Reshaping a nanobody against a bacterial NUDIX hydrolase

The surface this nanobody covers on a bacterial NUDIX hydrolase consists of one face of a helix, a neighboring strand and the loops around them. The helix mixes charged side chains with nonpolar and aromatic ones. All structures and outcomes here are computed rather than measured, so every effect on binding is a prediction.

Target sequence: MQPYQESLFPVSIKGIVQISDKILLLKNEREEWELPGGKLEKGETPEECLIREMYEETQIASSVQGIIDAWLYRIGAKEILIVTYLMKVEPASSQTIKVSHEHKEIGMFSLNEIAELNMPMGYKTSIGRAVGRVINPV

Starting nanobody: EVQLQASGGGLVQPGGSLRLSCAASGITFSKAVMSWYRQAPGKQREVVATIFGLGRTFYQDSVEGRFTISRDMAKNTVYLQMNSLKPEDTAVYFCNALTPSVISLNYWGQGTQVTVSS

Co-folded model of the target and the binder:
């Protein structure tokens, strides 16, 4: 009789930042585009993690505006749980966007451009969901 | 009611030091993301330093090594120790509290003037 074994996943928290009609993306070491964010650390909430990662990766002050989705990203033998949030750039931020040393490049892309980017489909799906959820002020 | 009361600004010569304080009430201070922002005349407000609920800190490149953000949990107060001040640090400094949740709430204190003049 085999004992039950837990399935354990690293968790990565990703944020969608839209400025005008363009999405903020980072290029990684594999020459792929990805959403800003990173691994959830012990003792953090997902929201705190994302705000911290945004600071670390782009020097942007931001806040969480809502959850978009969660999906399982497979890279070789690894499976990573991606949790995606909608983000807002804080009005008083420096607006100086700088890439961290962990990424090669930062970019702003329209939806048409994103469709053609070298980027995992899961991120493209999440972005599509977020764009359809633009909250208009009442 | 959330209140953020910033103080400690003033006039100082280049190379001098100041310590800003921001007393917070009406929030769960241990979970808040506390930041100092500054705004120089004719410029946009920019983040200077941030301290997260678990104590990790972040600094704008231009102030790293010179400024230190810290907090006193017993007094619900965040500090900005500013050393080796330069004329380009002249600005109104603001305290900010962000409560990270599914929909984050953002709170601002009154500004305190810092002037560095030769």
């Amino acid at each position: 009789m085999q004992p039950y074994q837990e399935s354990l996943f690293p968790v990565s928290i990703k944020g969608i930042v839209q400025i005008s009609d363009k999405i903020l993306l980072l290029k990684n070491e594999r020459e792929e585009w990805e959403l800003p964010g990173g691994k959830l650390e012990k003792g953090e909430t997902p929201e705190e993690c994302l705000i911290r990662e945004m600071y670390e990766e782009t020097q942007i002050a931001s806040s969480v505006q809502g959850i978009i989705d969660a999906w399982l990203y497979r890279i070789g033998a690894k499976e990573i749980l991606i949790v995606t949030y909608l983000m807002k750039v804080e009005p008083a931020s420096s607006q100086t966007i700088k890439v961290s040393h962990e990424h090669k490049e930062i970019g702003m892309f329209s939806l048409n451009e994103i469709a053609e980017l070298n980027m995992p489909m899961g991120y493209k799906t999440s972005i599509g969901r977020a764009v359809g959820r633009v909250i208009n002020p009442v | 009611e959330v209140q953020l009361q910033a103080s400690g600004g003033g006039l100082v010569q280049p190379g001098g030091s100041l310590r800003l304080s921001c007393a917070a009430s009406g929030i769960t201070f241990s979970k808040a993301v506390m930041s100092w922002y500054r705004q120089a005349p004719g410029k946009q407000r920019e983040v200077v330093a941030t301290i997260f609920g678990l104590g990790r800190t972040f600094y704008q490149d231009s102030v790293e090594g010179r400024f230190t953000i810290s907090r006193d949990m017993a007094k619900n107060t965040v500090y900005l120790q500013m050393n080796s001040l330069k004329p380009e640090d002249t600005a109104v400094y603001f305290c900010n509290a962000l409560t990270p949740s599914v929909i984050s709430l953002n709170y601002w204190g009154q500004g305190t003037q810092v002037t560095v003049s030769s």

Residues are numbered sequentially along each chain, without an antibody numbering scheme. Each mutant is made from the best design so far, called the reference, and compared with it. Changes are always in the binder. The first reference is the starting nanobody, which cannot be placed on the target with confidence.

When S101G is introduced into CDR3 of the reference, predicted binding to the target declines. Glycine removes a small polar side chain and gives the backbone more freedom. Neither version has a reliable position on the target, so no contact explains the decline. S101 stays.

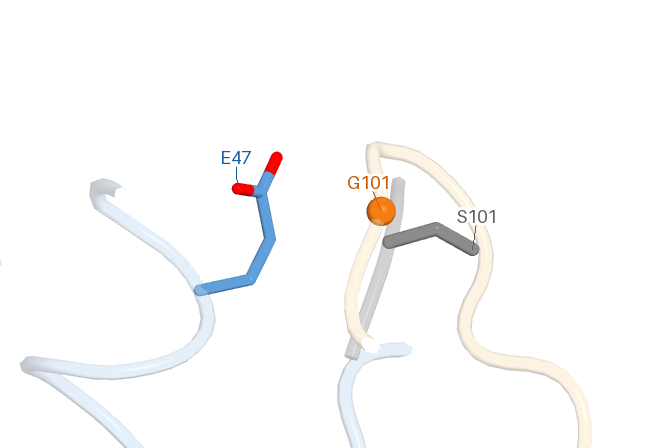
S101G near target E47, with the old side chain in gray, the new one in orange and target residues in blue. Each close-up shows one of several predicted models, with close polar atoms joined by dashes; a bond that most other predictions lack is treated as absent in the text.

The CDR2 change R56G is expected to leave the binder holding the target less tightly. It strips away a long, positively charged side chain, but again neither complex is defined well enough to show what is lost. The reference keeps R56.

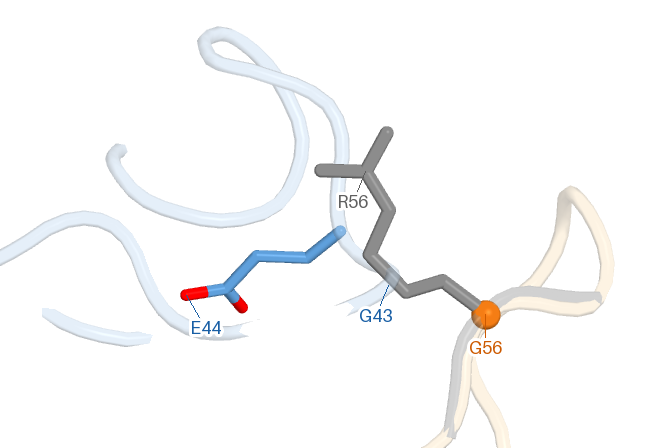
R56G near target G43 and E44, with the old binder overlaid on the new pose.

Assuming the binder acquires T50L in CDR2, the modeled complex becomes far more stable. A credible binding arrangement now appears, with L50 resting against Y55 of the target helix. Leucine is longer than threonine and has no hydroxyl, so it plausibly offers the aromatic ring a better nonpolar partner. This mutant becomes the reference.

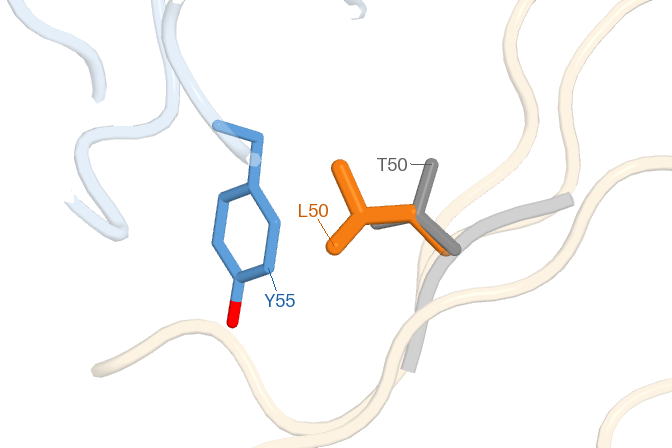
T50L beside target Y55.

With L50E in the reference, predicted binding falls sharply. Leucine's contact with target Y55 gives way to a complex with no dependable arrangement. Glutamate probably pays a high price for shedding water in this spot. Set beside threonine, it suggests that position 50 prefers a nonpolar side chain, and L50 is retained.

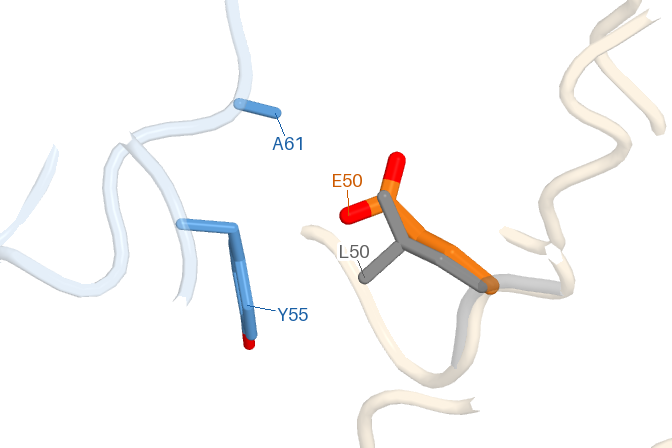
L50E near target Y55 and A61, with the mutant overlaid on the reference pose.

P100Y, in CDR3, is predicted to loosen the binder's hold. Tyrosine touches target E47, E48 and I51, as proline does, and adds a hydrogen bond to E48, as does the backbone of binder L54. However, binder V102 loses both its backbone hydrogen bond and its packing with target G66. Replacing the compact, rigid proline seems to disturb the loop at a cost the new bonds cannot repay. P100 remains.

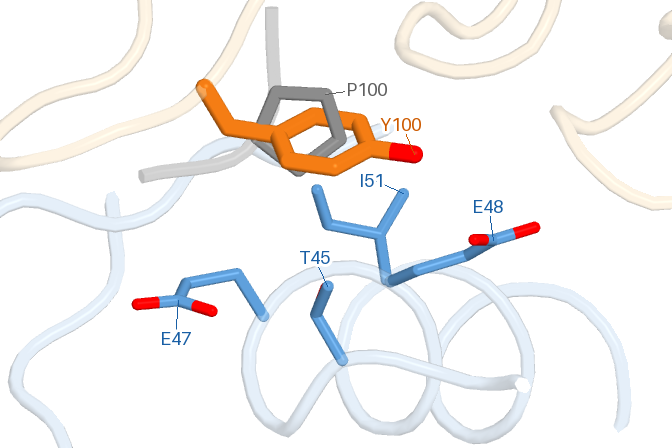
P100Y among target T45, E47, E48 and I51.

If the binder takes on P100R, the complex is expected to be much less stable. Arginine might seem a natural partner for target E47 and E48, which lie against proline along with I51, yet the mutant has no trustworthy placement. As with tyrosine, the added bulk or the loss of proline's backbone restraint may be responsible. The change is dropped.

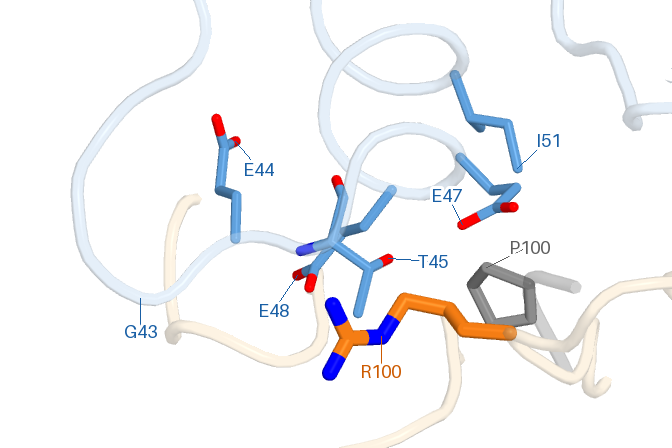
P100R near target G43, E44, T45, E47, E48 and I51, with the mutant overlaid on the reference pose.

When F52D enters CDR2 of the reference, computed binding declines steeply. The phenylalanine lies against target I51 and R52, whereas the aspartate mutant cannot be positioned reliably. Aspartate could in principle pair with R52, but it offers little nonpolar surface to I51 and puts a negative charge near target E48. F52 is kept.

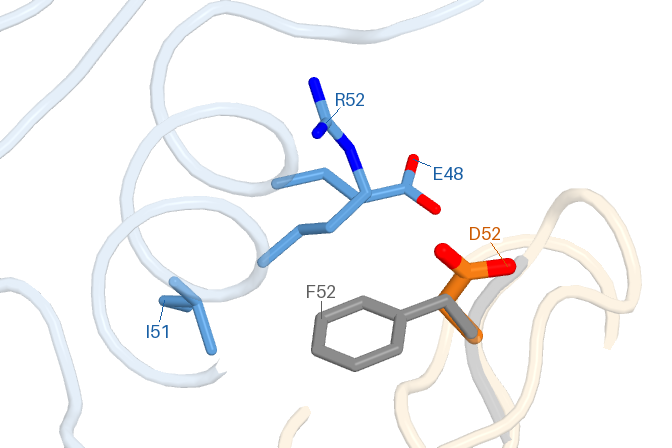
F52D near target E48, I51 and R52, with the mutant overlaid on the reference pose.

F52E is predicted to leave the binder gripping the target far less tightly. Glutamate reaches one carbon farther than aspartate, but again no convincing complex forms. Extra reach apparently cannot replace the ring's contact with target I51 and R52, and the reference is unchanged.

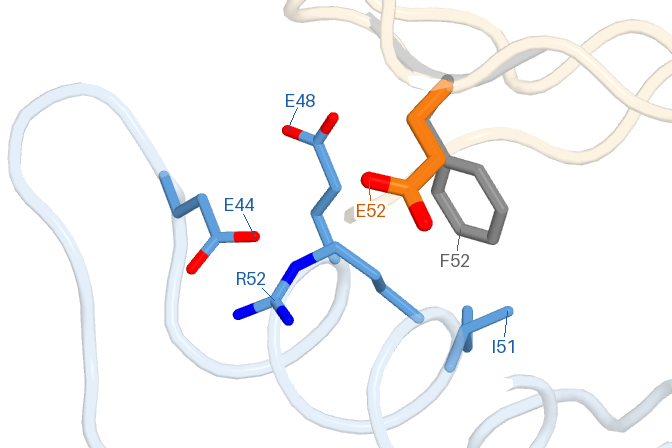
F52E near target E44, E48, I51 and R52, with the mutant overlaid on the reference pose.

Assuming the binder acquires S104H in CDR3, the modeled complex is far less stable. Serine sits against V64 of the target strand and hydrogen bonds to its backbone through both its own backbone and its hydroxyl. With histidine, the whole arrangement becomes uncertain. A ring is probably too large for such a close approach, so S104 stays.

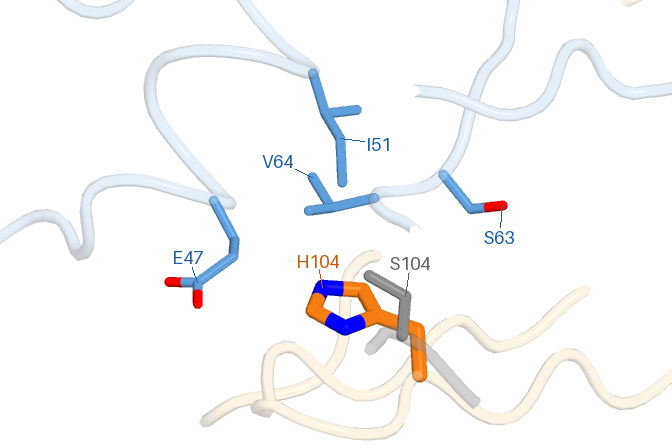
S104H near target E47, I51, S63 and V64.

On introducing F52M into the reference, predicted binding weakens. Methionine keeps the contacts with target I51 and R52 and also reaches E48. Elsewhere, binder L54 meets target E44, and the backbone of binder V102 hydrogen bonds to target E47. In exchange, binder V47 leaves target Y55, and binder G53 loses its backbone hydrogen bond to target E48. A flexible nonpolar chain seems to serve better than an acid, but less well than phenylalanine, which is retained.

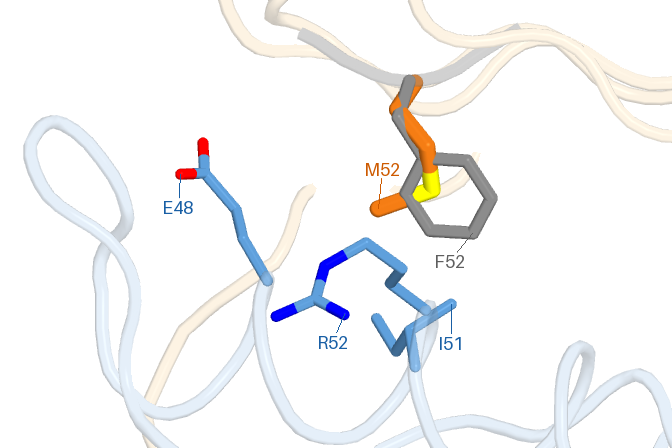
F52M beside target E48, I51 and R52.

Together, F58D in CDR2 and S101R in CDR3 are expected to leave the binder much more weakly attached. In the reference, F58 spreads across target R52, Y55 and E56, while S101 only grazes target E47 and V64. The mutant has no well-defined placement. Trading a broad ring for an acid near E56 is a plausible cause, but so is crowding by arginine, and their effects cannot be separated. Neither change is kept.

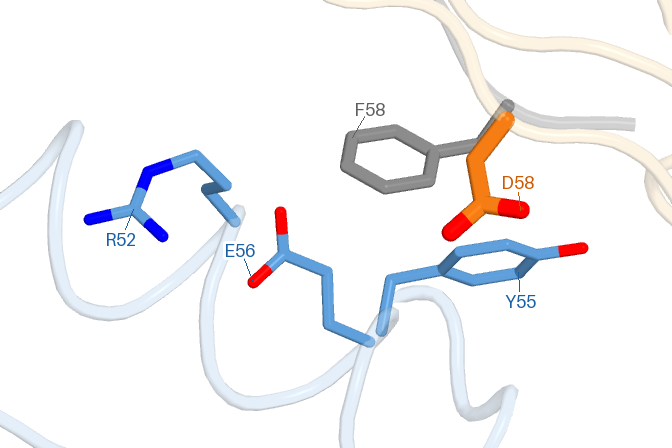
F58D near target R52, Y55 and E56.

Should the binder acquire S104N, the complex is predicted to be far less stable. Asparagine can form hydrogen bonds, yet serine's close fit to target V64 is replaced by an unresolved arrangement. Both asparagine and histidine are polar and larger than serine, which suggests that size and bonding geometry matter more here than polarity alone. S104 remains.

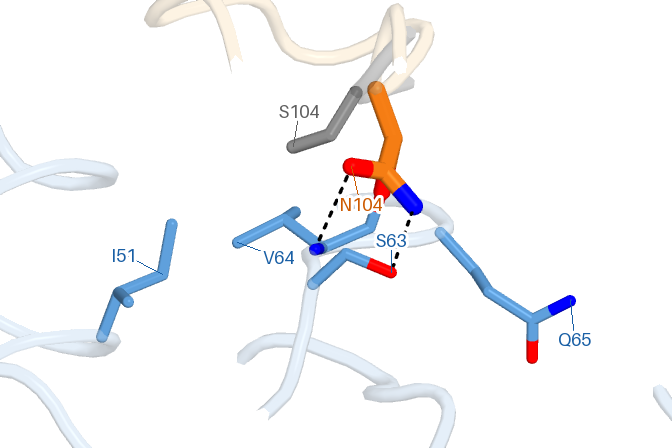
S104N near target I51, S63, V64 and Q65.

When L54S in CDR2 and V102L in CDR3 are introduced together, modeled binding drops sharply. In the reference, L54 touches target G43, and V102 nestles against target G66 with a hydrogen bond between their backbones. The mutant cannot be placed with any assurance. Serine may give up useful nonpolar contact, or leucine may push the backbones apart, but the pair does not reveal which. Both changes are discarded.

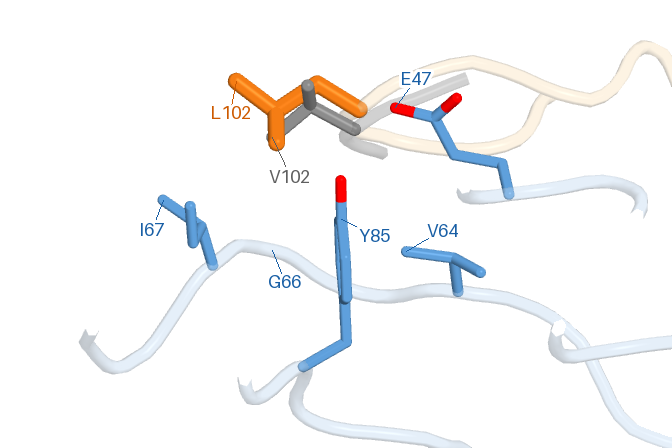
V102L near target E47, V64, G66, I67 and Y85.

V102A is predicted to leave the binder holding on less tightly. Alanine preserves the backbone hydrogen bond with target G66 and gains another from its backbone to target E47, but it no longer packs against G66. Valine's two methyl groups appear to be worth more than the added bond, and V102 stays.

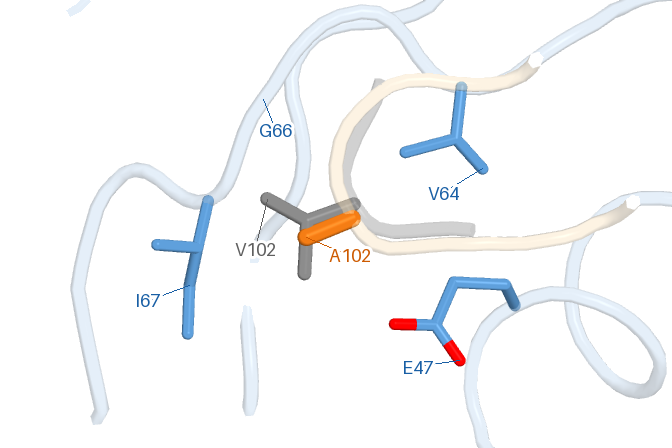
V102A near target E47, V64, G66 and I67.

Assuming the binder acquires G53R in CDR2, the computed complex is more stable. Glycine offers only a backbone hydrogen bond to target E48. In its place, arginine lies along E48, forms a salt bridge with it and hydrogen bonds to the backbone of target G43. A long, positive side chain seems well suited to this acidic end of the helix and the loop before it. This mutant becomes the reference.

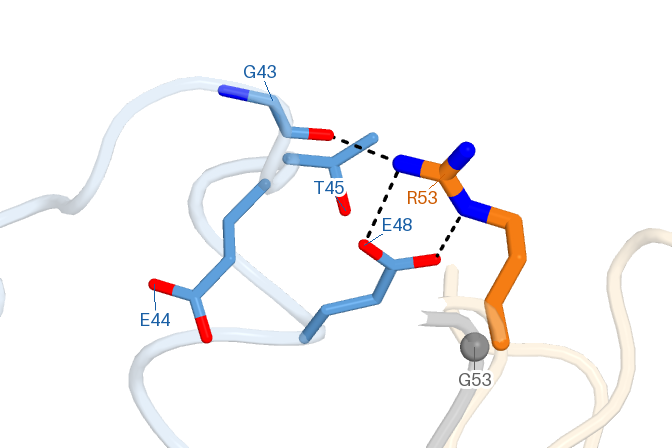
G53R among target G43, E44, T45 and E48.

When F52Y is introduced into this reference, predicted binding declines greatly. Tyrosine adds only a hydroxyl to the ring that covers target I51 and R52, yet the complex loses its reliable arrangement. The hydroxyl may lack room or a bonding partner. Along with the acids and methionine, this points to a preference for a rigid, entirely nonpolar ring. F52 is retained.

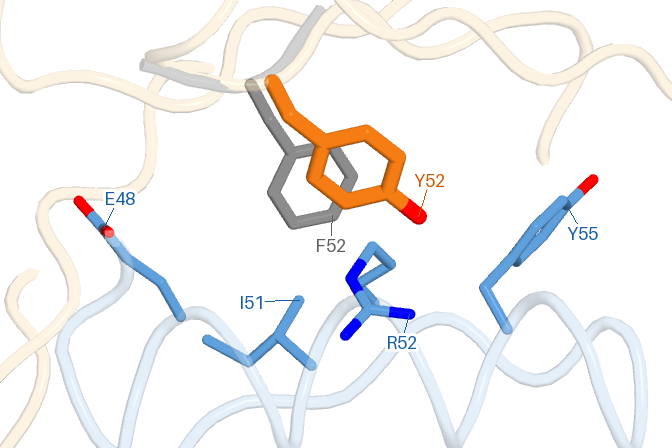
F52Y near target E48, I51, R52 and Y55.

The paired CDR3 changes L98I and S101T are expected to leave the binder holding the target more tightly. L98 touches target I51 and S63, whereas I98 touches only S63. T101, like serine, just brushes target E47 and V64. Binder S104 gains contact with S63, and binder P100 loses contact with I51. These shifts do not clearly explain the gain. Both new side chains branch close to the backbone and might steady the loop, but neither can be credited alone. The pair is carried forward.

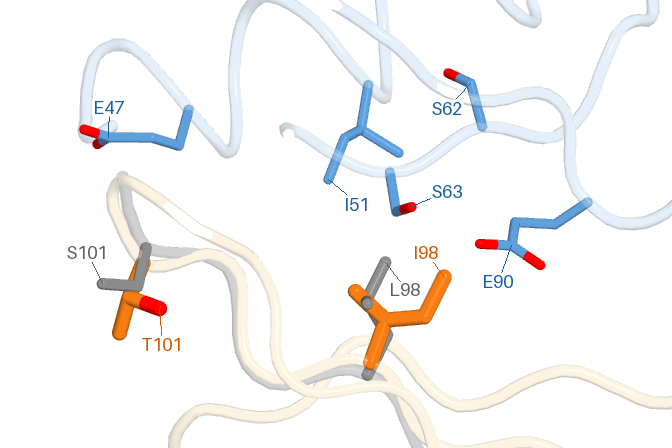
L98I and S101T near target E47, I51, S62, S63 and E90.

The best design overall carries T50L, G53R, L98I and S101T. Its predicted binding is far better than that of the starting nanobody, although its modeled interface is only moderately certain.

Final nanobody: EVQLQASGGGLVQPGGSLRLSCAASGITFSKAVMSWYRQAPGKQREVVALIFRLGRTFYQDSVEGRFTISRDMAKNTVYLQMNSLKPEDTAVYFCNAITPTVISLNYWGQGTQVTVSS

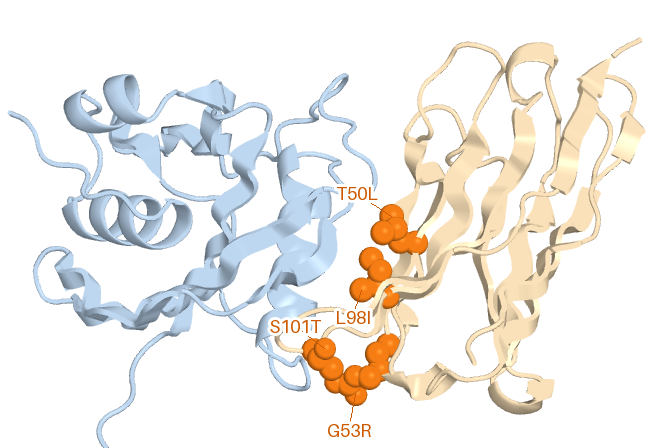
The whole final complex, with the target in pale blue, the binder in pale orange and side chains that differ from the start as orange spheres.

The predictions favor a binder that covers the target helix at I51, R52 and Y55 with nonpolar side chains. Leucine at binder position 50 and phenylalanine at 52 have the strongest support, with F58 and framework V47 extending the patch. Around it, they favor well-placed charges, chiefly binder R53 against target E48. The model also pairs binder R56 with target E41 and E56, despite the like charge of target R52 nearby, and binder D61 with target K98.

Along the target strand, the predictions favor a close-fitting CDR3, with proline at 100, valine at 102 against G66 and serine at 104 bonded to V64. I98 and T101 are supported only as a pair. Binder Y37, R45 and N106 add contacts with the target loop at E90 and P91, though none is tested by a change.

The predictions argue against acids at binder positions 50 and 52, even a hydroxyl on the ring at 52, larger side chains at 100 and 104, and trimming 102 to alanine. An extra hydrogen bond or a promising charge is favored only where the nonpolar cover on the helix and the backbone pairing with the strand both survive.